Researcher: The target is an ASCH domain-containing protein from Pseudogulbenkiania sp., or possibly one domain of it: MKELPISFNAPMVRAILAGAKTQTRRIIKPQPDHRTTRVSICRDQWMGNGPSGNGAGTAQWDPRRKSPFAVGDRLWVRQTWRLPGIFNAPTVCTFARSLVRHALDNGNKGASQYHRAMLMPRWASRILLEVVSVRAERLQDISDADAIAEGIGLNESAAGVPSTNPSGETLPVATFRRGVWEPIYGAEGWEANPWVWVVEFRRIDA

The starting minibinder is: SDDSRDIGFYDDDFEEYMNKQMKKFDRMFDKAVKDYKKAKKSGSKADYEKFEKDLKKAKKFFEKLVKIDNKYLEKKR

Modeller: Every structure and effect here comes from computational prediction, not measurement.

Researcher: How would binding shift if the binder took on D12L and L65K?

Modeller: It is predicted to weaken sharply. The binder's Asp12, in helix 2, forms a salt bridge with the target's Lys29, which leucine cannot do. Lysine at 65, in helix 3, puts a charge where leucine grazes the target's Leu119. The mutant has no reliable pose, so I can't apportion blame between the swaps.

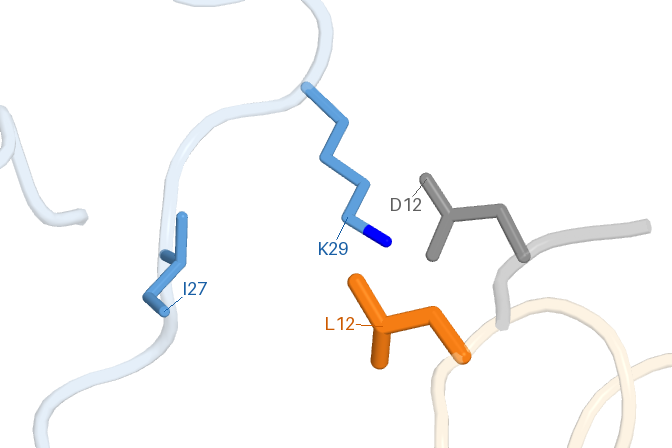
D12L near target Ile27 and Lys29, with the old side chain gray, the new one orange and target residues blue. The close-ups each come from a single predicted structure, whose polar contacts are dashed; a bond that most other predictions lack is treated as absent in the text.

Researcher: What's E15D likely to do?

Modeller: Likely diminish binding a great deal. Glu15, in binder helix 2, pairs with the target's Arg78 and rests against its Met118. Aspartate keeps the charge but is one carbon shorter, so it may not reach. The complex is too uncertain to check that.

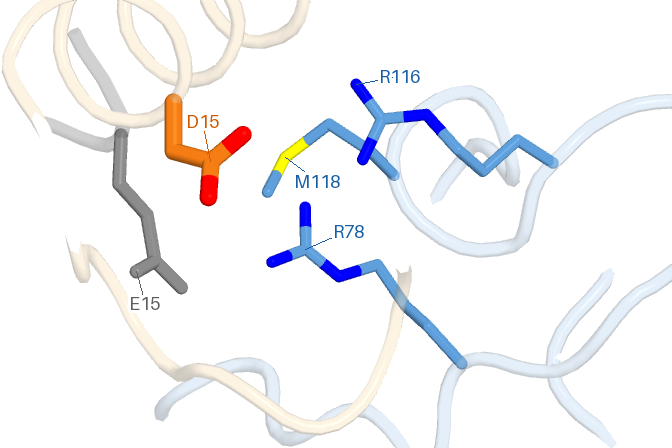
E15D with target Arg78, Arg116 and Met118.

Researcher: Imagine a mutant differing only by K37M. How would its affinity compare?

Modeller: Comparable, by prediction. Lys37, in binder helix 2, only brushes the target's Phe95, and methionine finds no lasting contact. The starting sequence remains the working design.

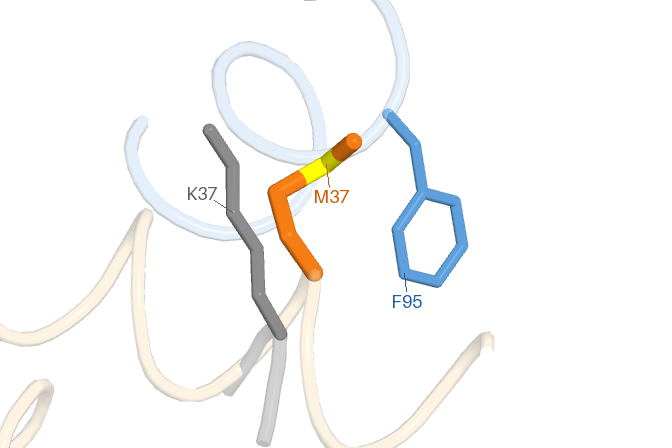
K37M beside target Phe95.

Researcher: How would binding shift with K71D?

Modeller: It would probably not shift. Neither side chain at this helix 3 position holds on to the target, which may be why reversing the charge is tolerated.

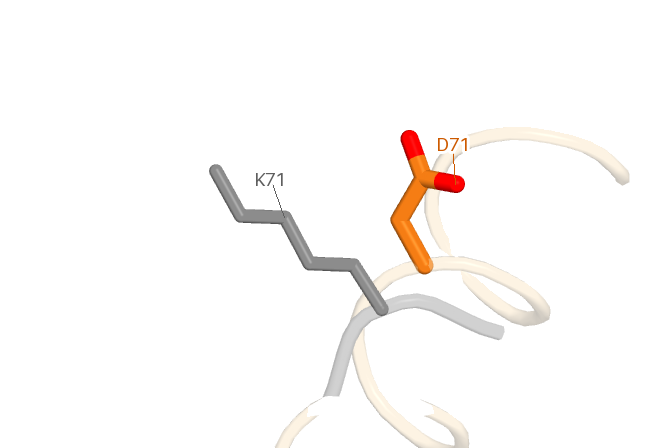
K71D, with no target residue close enough to draw.

Researcher: What are K37H and E52T likely to do together?

Modeller: Likely nothing. The binder's Lys37 and, in helix 3, Glu52 just skim the target's Phe95 and His102 respectively, and neither replacement keeps a steady contact. The binder's Asp12 also loses its salt bridge, at no evident cost.

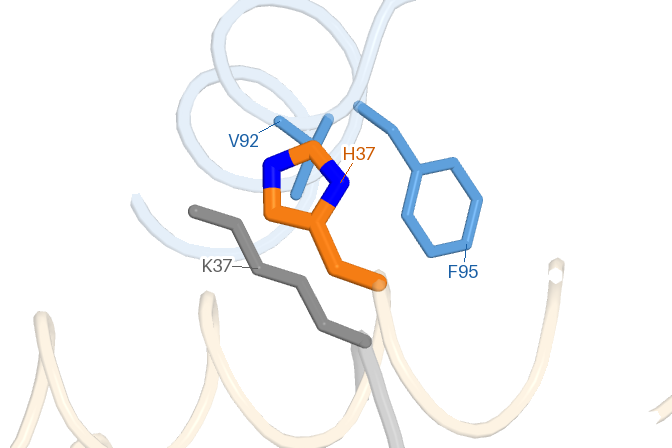
K37H near target Val92 and Phe95.

Researcher: Suppose the working design carries D3S and D26E. How does affinity compare?

Modeller: Predicted affinity is roughly unchanged, so the pair is not kept. Asp3, in binder helix 1, lies against the target's Asn9 and hydrogen-bonds to Thr80 and the Ala10 backbone; serine hardly reaches them. In helix 2, Glu26 keeps aspartate's hydrogen bond to the target's Arg122 backbone and adds contact with Pro121. A loss and a gain could be cancelling.

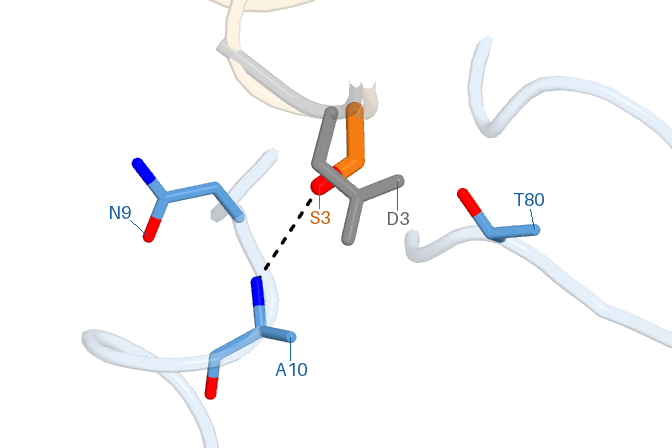
D3S with target Asn9, Ala10 and Thr80.

Researcher: How would binding respond to E15Q?

Modeller: It would likely weaken. Glutamine has glutamate's length and still rests on the target's Met118, but it is neutral, and the salt bridge to Arg78 disappears. Together with E15D, this suggests the position needs both reach and negative charge.

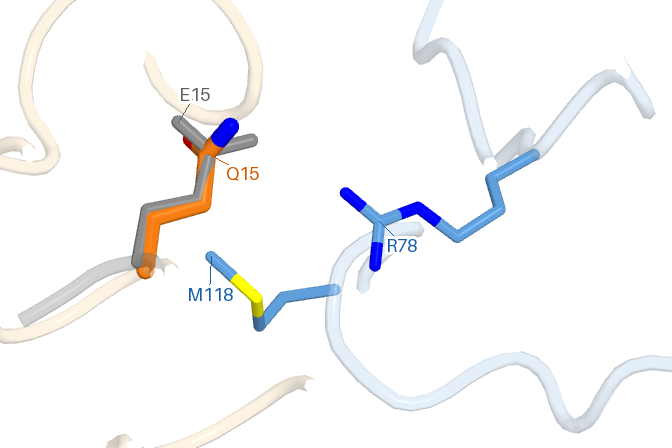
E15Q with target Arg78 and Met118.

Researcher: What's the likely effect of F29A?

Modeller: Weaker predicted binding. Phe29, in binder helix 2, covers a hydrophobic patch made of the target's Leu99, Val100 and Trp123. Alanine only grazes Trp123, presumably leaving the patch poorly buried.

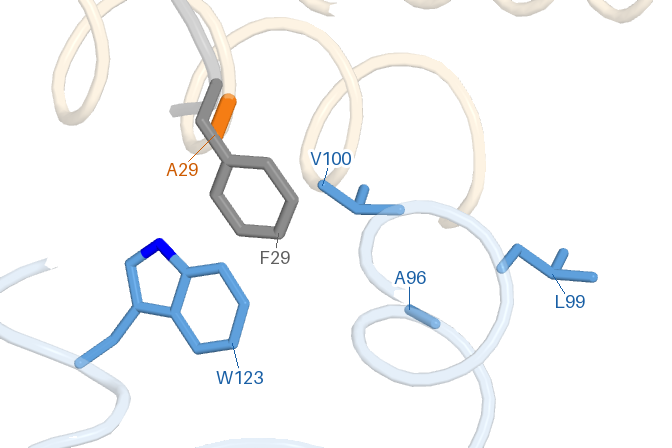
F29A with target Ala96, Leu99, Val100 and Trp123.

Researcher: Imagine D26E on its own. How would affinity compare?

Modeller: It is predicted to be higher, and this becomes the working design. The hydrogen bond to the target's Arg122 backbone stays, while the longer side chain also lies against Pro121 and Arg122. That suggests D3S was cancelling a benefit earlier. The binder's Asp12 again loses its salt bridge, which looks dispensable.

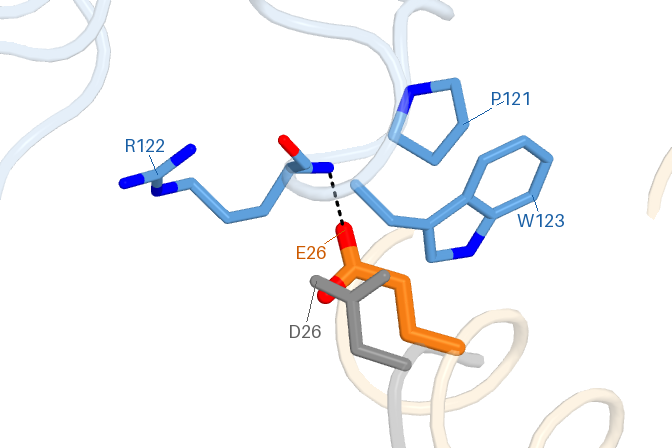
D26E with target Pro121, Arg122 and Trp123.

Researcher: How would binding shift if the binder took on V66P?

Modeller: It would probably weaken. Valine and proline both touch the target's Leu119, so the contacts don't explain it. Proline lacks the backbone amide hydrogen a helix relies on, and may distort binder helix 3.

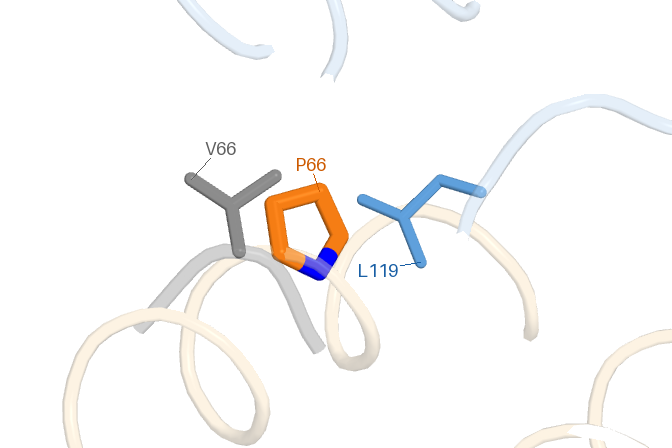
V66P against target Leu119.

Researcher: What's L73E likely to do?

Modeller: Likely diminish binding. Leu73, late in binder helix 3, leans on the target's Arg116, and glutamate trades that packing for a salt bridge. Arginine has a hydrocarbon stem as well as a charged tip, and covering it may be worth more here than pairing charges.

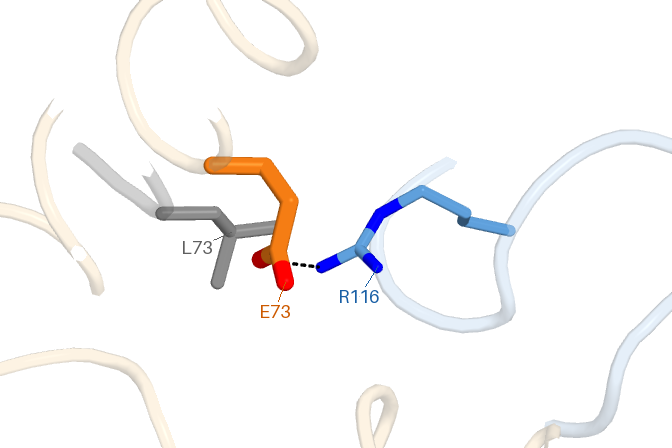
L73E beside target Arg116.

Researcher: Picture a mutant with G8A and K59F. How would its affinity compare?

Modeller: Higher, as modelled, and both swaps join the working design. Gly8, in the loop after binder helix 1, only skims the target's Lys29 and Tyr185, whereas alanine's methyl group settles against Ile184 and Tyr185. In helix 3, Lys59 touches the target's Phe87, while phenylalanine meets Leu83 instead. Both plausibly bury more nonpolar surface, but they arrive together and the pose shifts, so neither gets the credit alone.

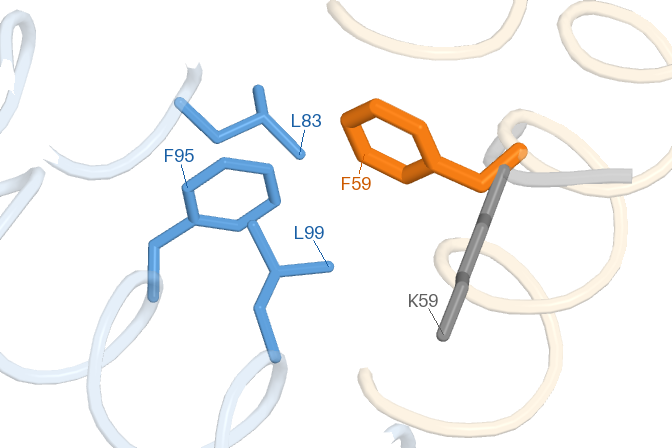
K59F with target Leu83, Phe95 and Leu99, the old binder laid onto the new pose.

Researcher: How would binding shift now with E26D?

Modeller: It would likely weaken. In this pose the binder's Glu26 lies against the target's Pro121, Arg122 and Trp123. Aspartate keeps the first two and the backbone hydrogen bond, but loses Trp123, and helix 1 gains contacts without making up the difference. Extra length again seems useful, so Glu26 stays.

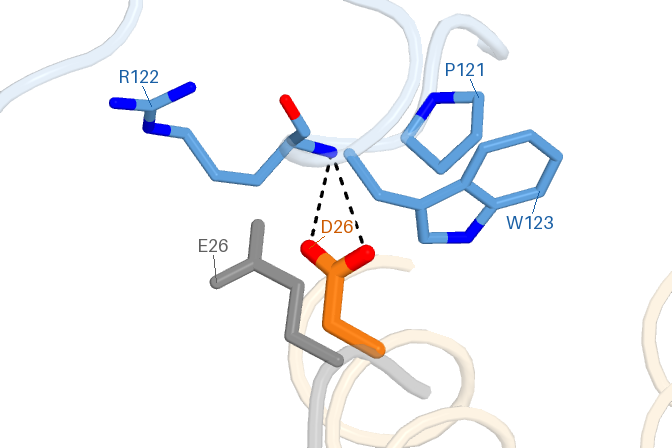
E26D with target Pro121, Arg122 and Trp123.

Researcher: What are F25R and L65I likely to do?

Modeller: Greatly diminish predicted binding. Phe25, in binder helix 2, sits on the target's Pro121 and Trp123. Arginine gives that up for a hydrogen bond to the Leu119 backbone, and neighbouring binder Glu26 loses its hold on the target's Arg122. Isoleucine at 65 grazes Leu119 just as leucine does. I suspect the lost aromatic ring, though the swaps aren't separated.

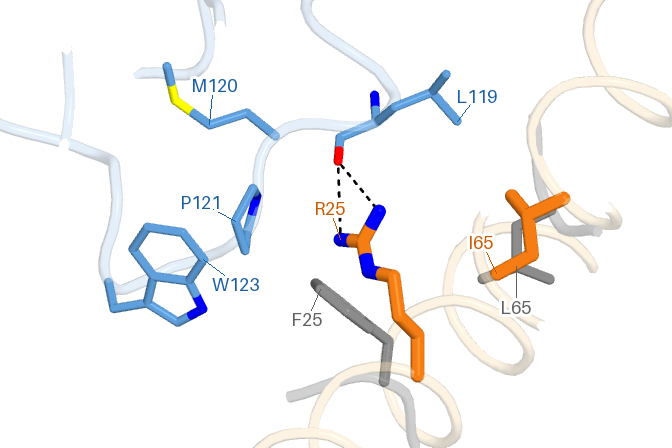
F25R and L65I with target Leu119, Met120, Pro121 and Trp123.

Researcher: Imagine changing only D69L. How would affinity compare?

Modeller: It is expected to be higher, and the swap is carried forward. Asp69, in binder helix 3, forms a salt bridge with the target's Arg116 and touches Leu119. Leucine nestles against Arg116, Met118 and Leu119, while the binder's Asp6 takes over the salt bridge. As at position 73, helix 3 seems better served by nonpolar packing around this arginine.

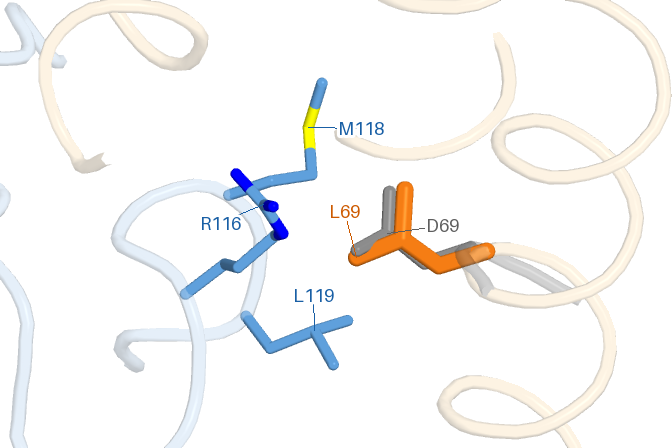
D69L with target Arg116, Met118 and Leu119.

Researcher: How would binding shift with N19H?

Modeller: It would probably weaken. Asn19, in binder helix 2, hydrogen-bonds to the target's Arg78, and the bulkier histidine rests on Pro5 instead. Helix 1 gains hydrogen bonds, but apparently they don't compensate. As with Glu15, polar contact with Arg78 seems to matter.

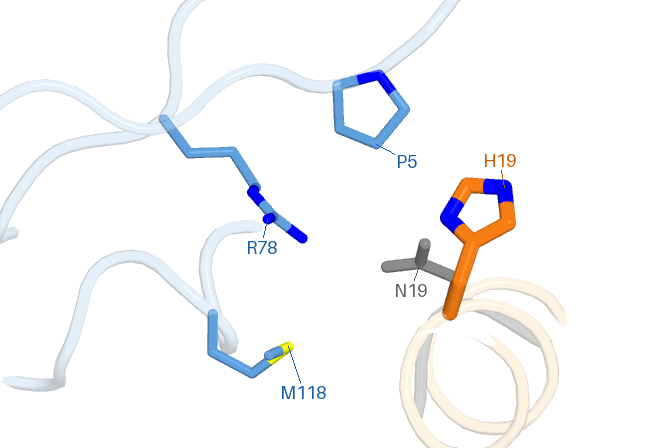
N19H with target Pro5, Arg78 and Met118.

Researcher: What's S4N likely to do?

Modeller: Likely nothing, so serine stays. Ser4, in binder helix 1, hydrogen-bonds to the target's Asn9. Asparagine keeps that bond, adds one to the Pro183 backbone and touches Ile184, while the binder's Ile7 loses contact with the target's Arg26. The additions bring no clear net gain.

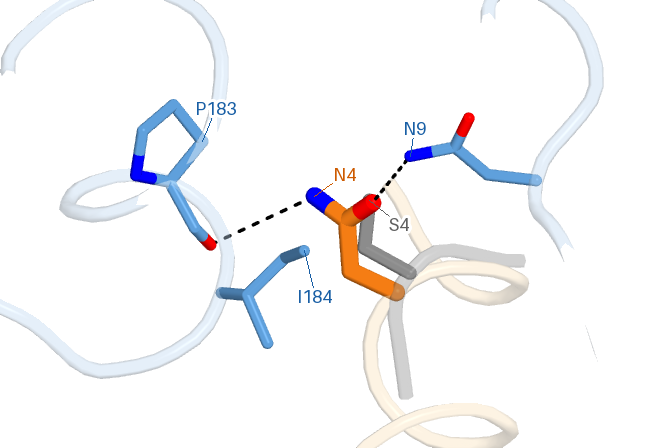
S4N with target Asn9, Pro183 and Ile184.

Researcher: Suppose the only difference is K40T. How would affinity compare?

Modeller: Predicted affinity is comparable, and the swap is left out. Neither lysine nor threonine at this helix 2 position makes steady contact with the target.

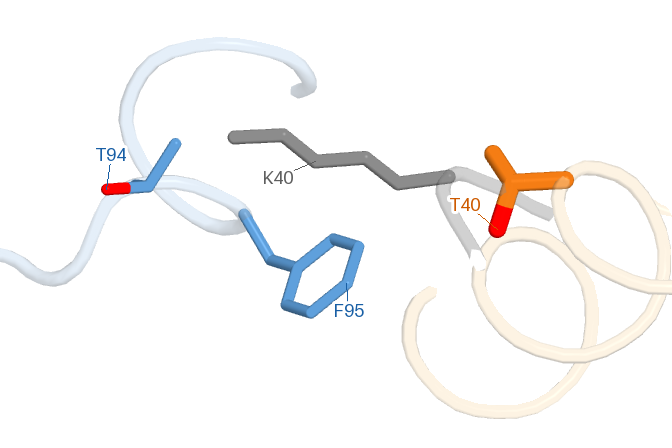
K40T near target Thr94 and Phe95.

Researcher: Which design comes out best?

Modeller: The one carrying G8A, D26E, K59F and D69L. It has a confidently modelled interface and is predicted to bind far better than the start: SDDSRDIAFYDDDFEEYMNKQMKKFERMFDKAVKDYKKAKKSGSKADYEKFEKDLKKAFKFFEKLVKILNKYLEKKR

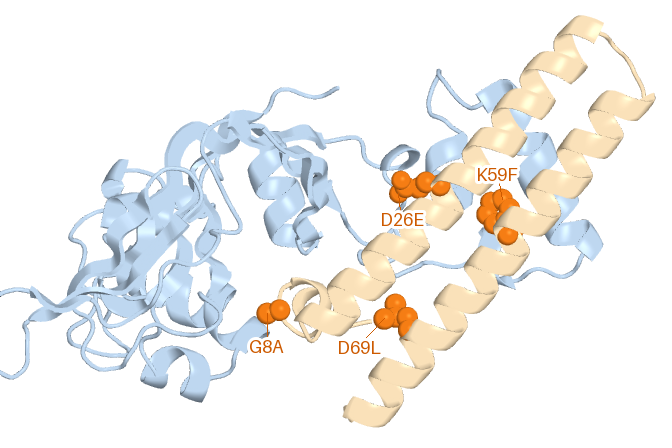
The whole final complex, target pale blue and binder pale orange, with side chains that differ from the start as orange spheres.

Researcher: What does this target want from a binder?

Modeller: The predictions favor broad nonpolar coverage with a few well-placed polar anchors. Aromatic side chains at binder positions 25 and 29 cover the target's Pro121, Trp123 and Leu99. Leucines at 69 and 73 lie against its Arg116, while binder Met22, Phe62 and Val66 gather around its Leu119. Binder Ala8 and Phe59 add nonpolar contact, though their benefit is seen only as a pair.

For anchors, the predictions favor binder Glu15 and Asn19 facing the target's Arg78, and Glu26 reaching its Arg122 backbone. Binder Asp3 probably helps too, while positions 37, 40, 52 and 71 tolerate the swaps tried.

They argue against shortening either glutamate, neutralizing Glu15, putting histidine at 19, stripping away the aromatic rings or placing proline within helix 3. They also argue against giving up nonpolar packing at 69 or 73 for a salt bridge to the target's Arg116.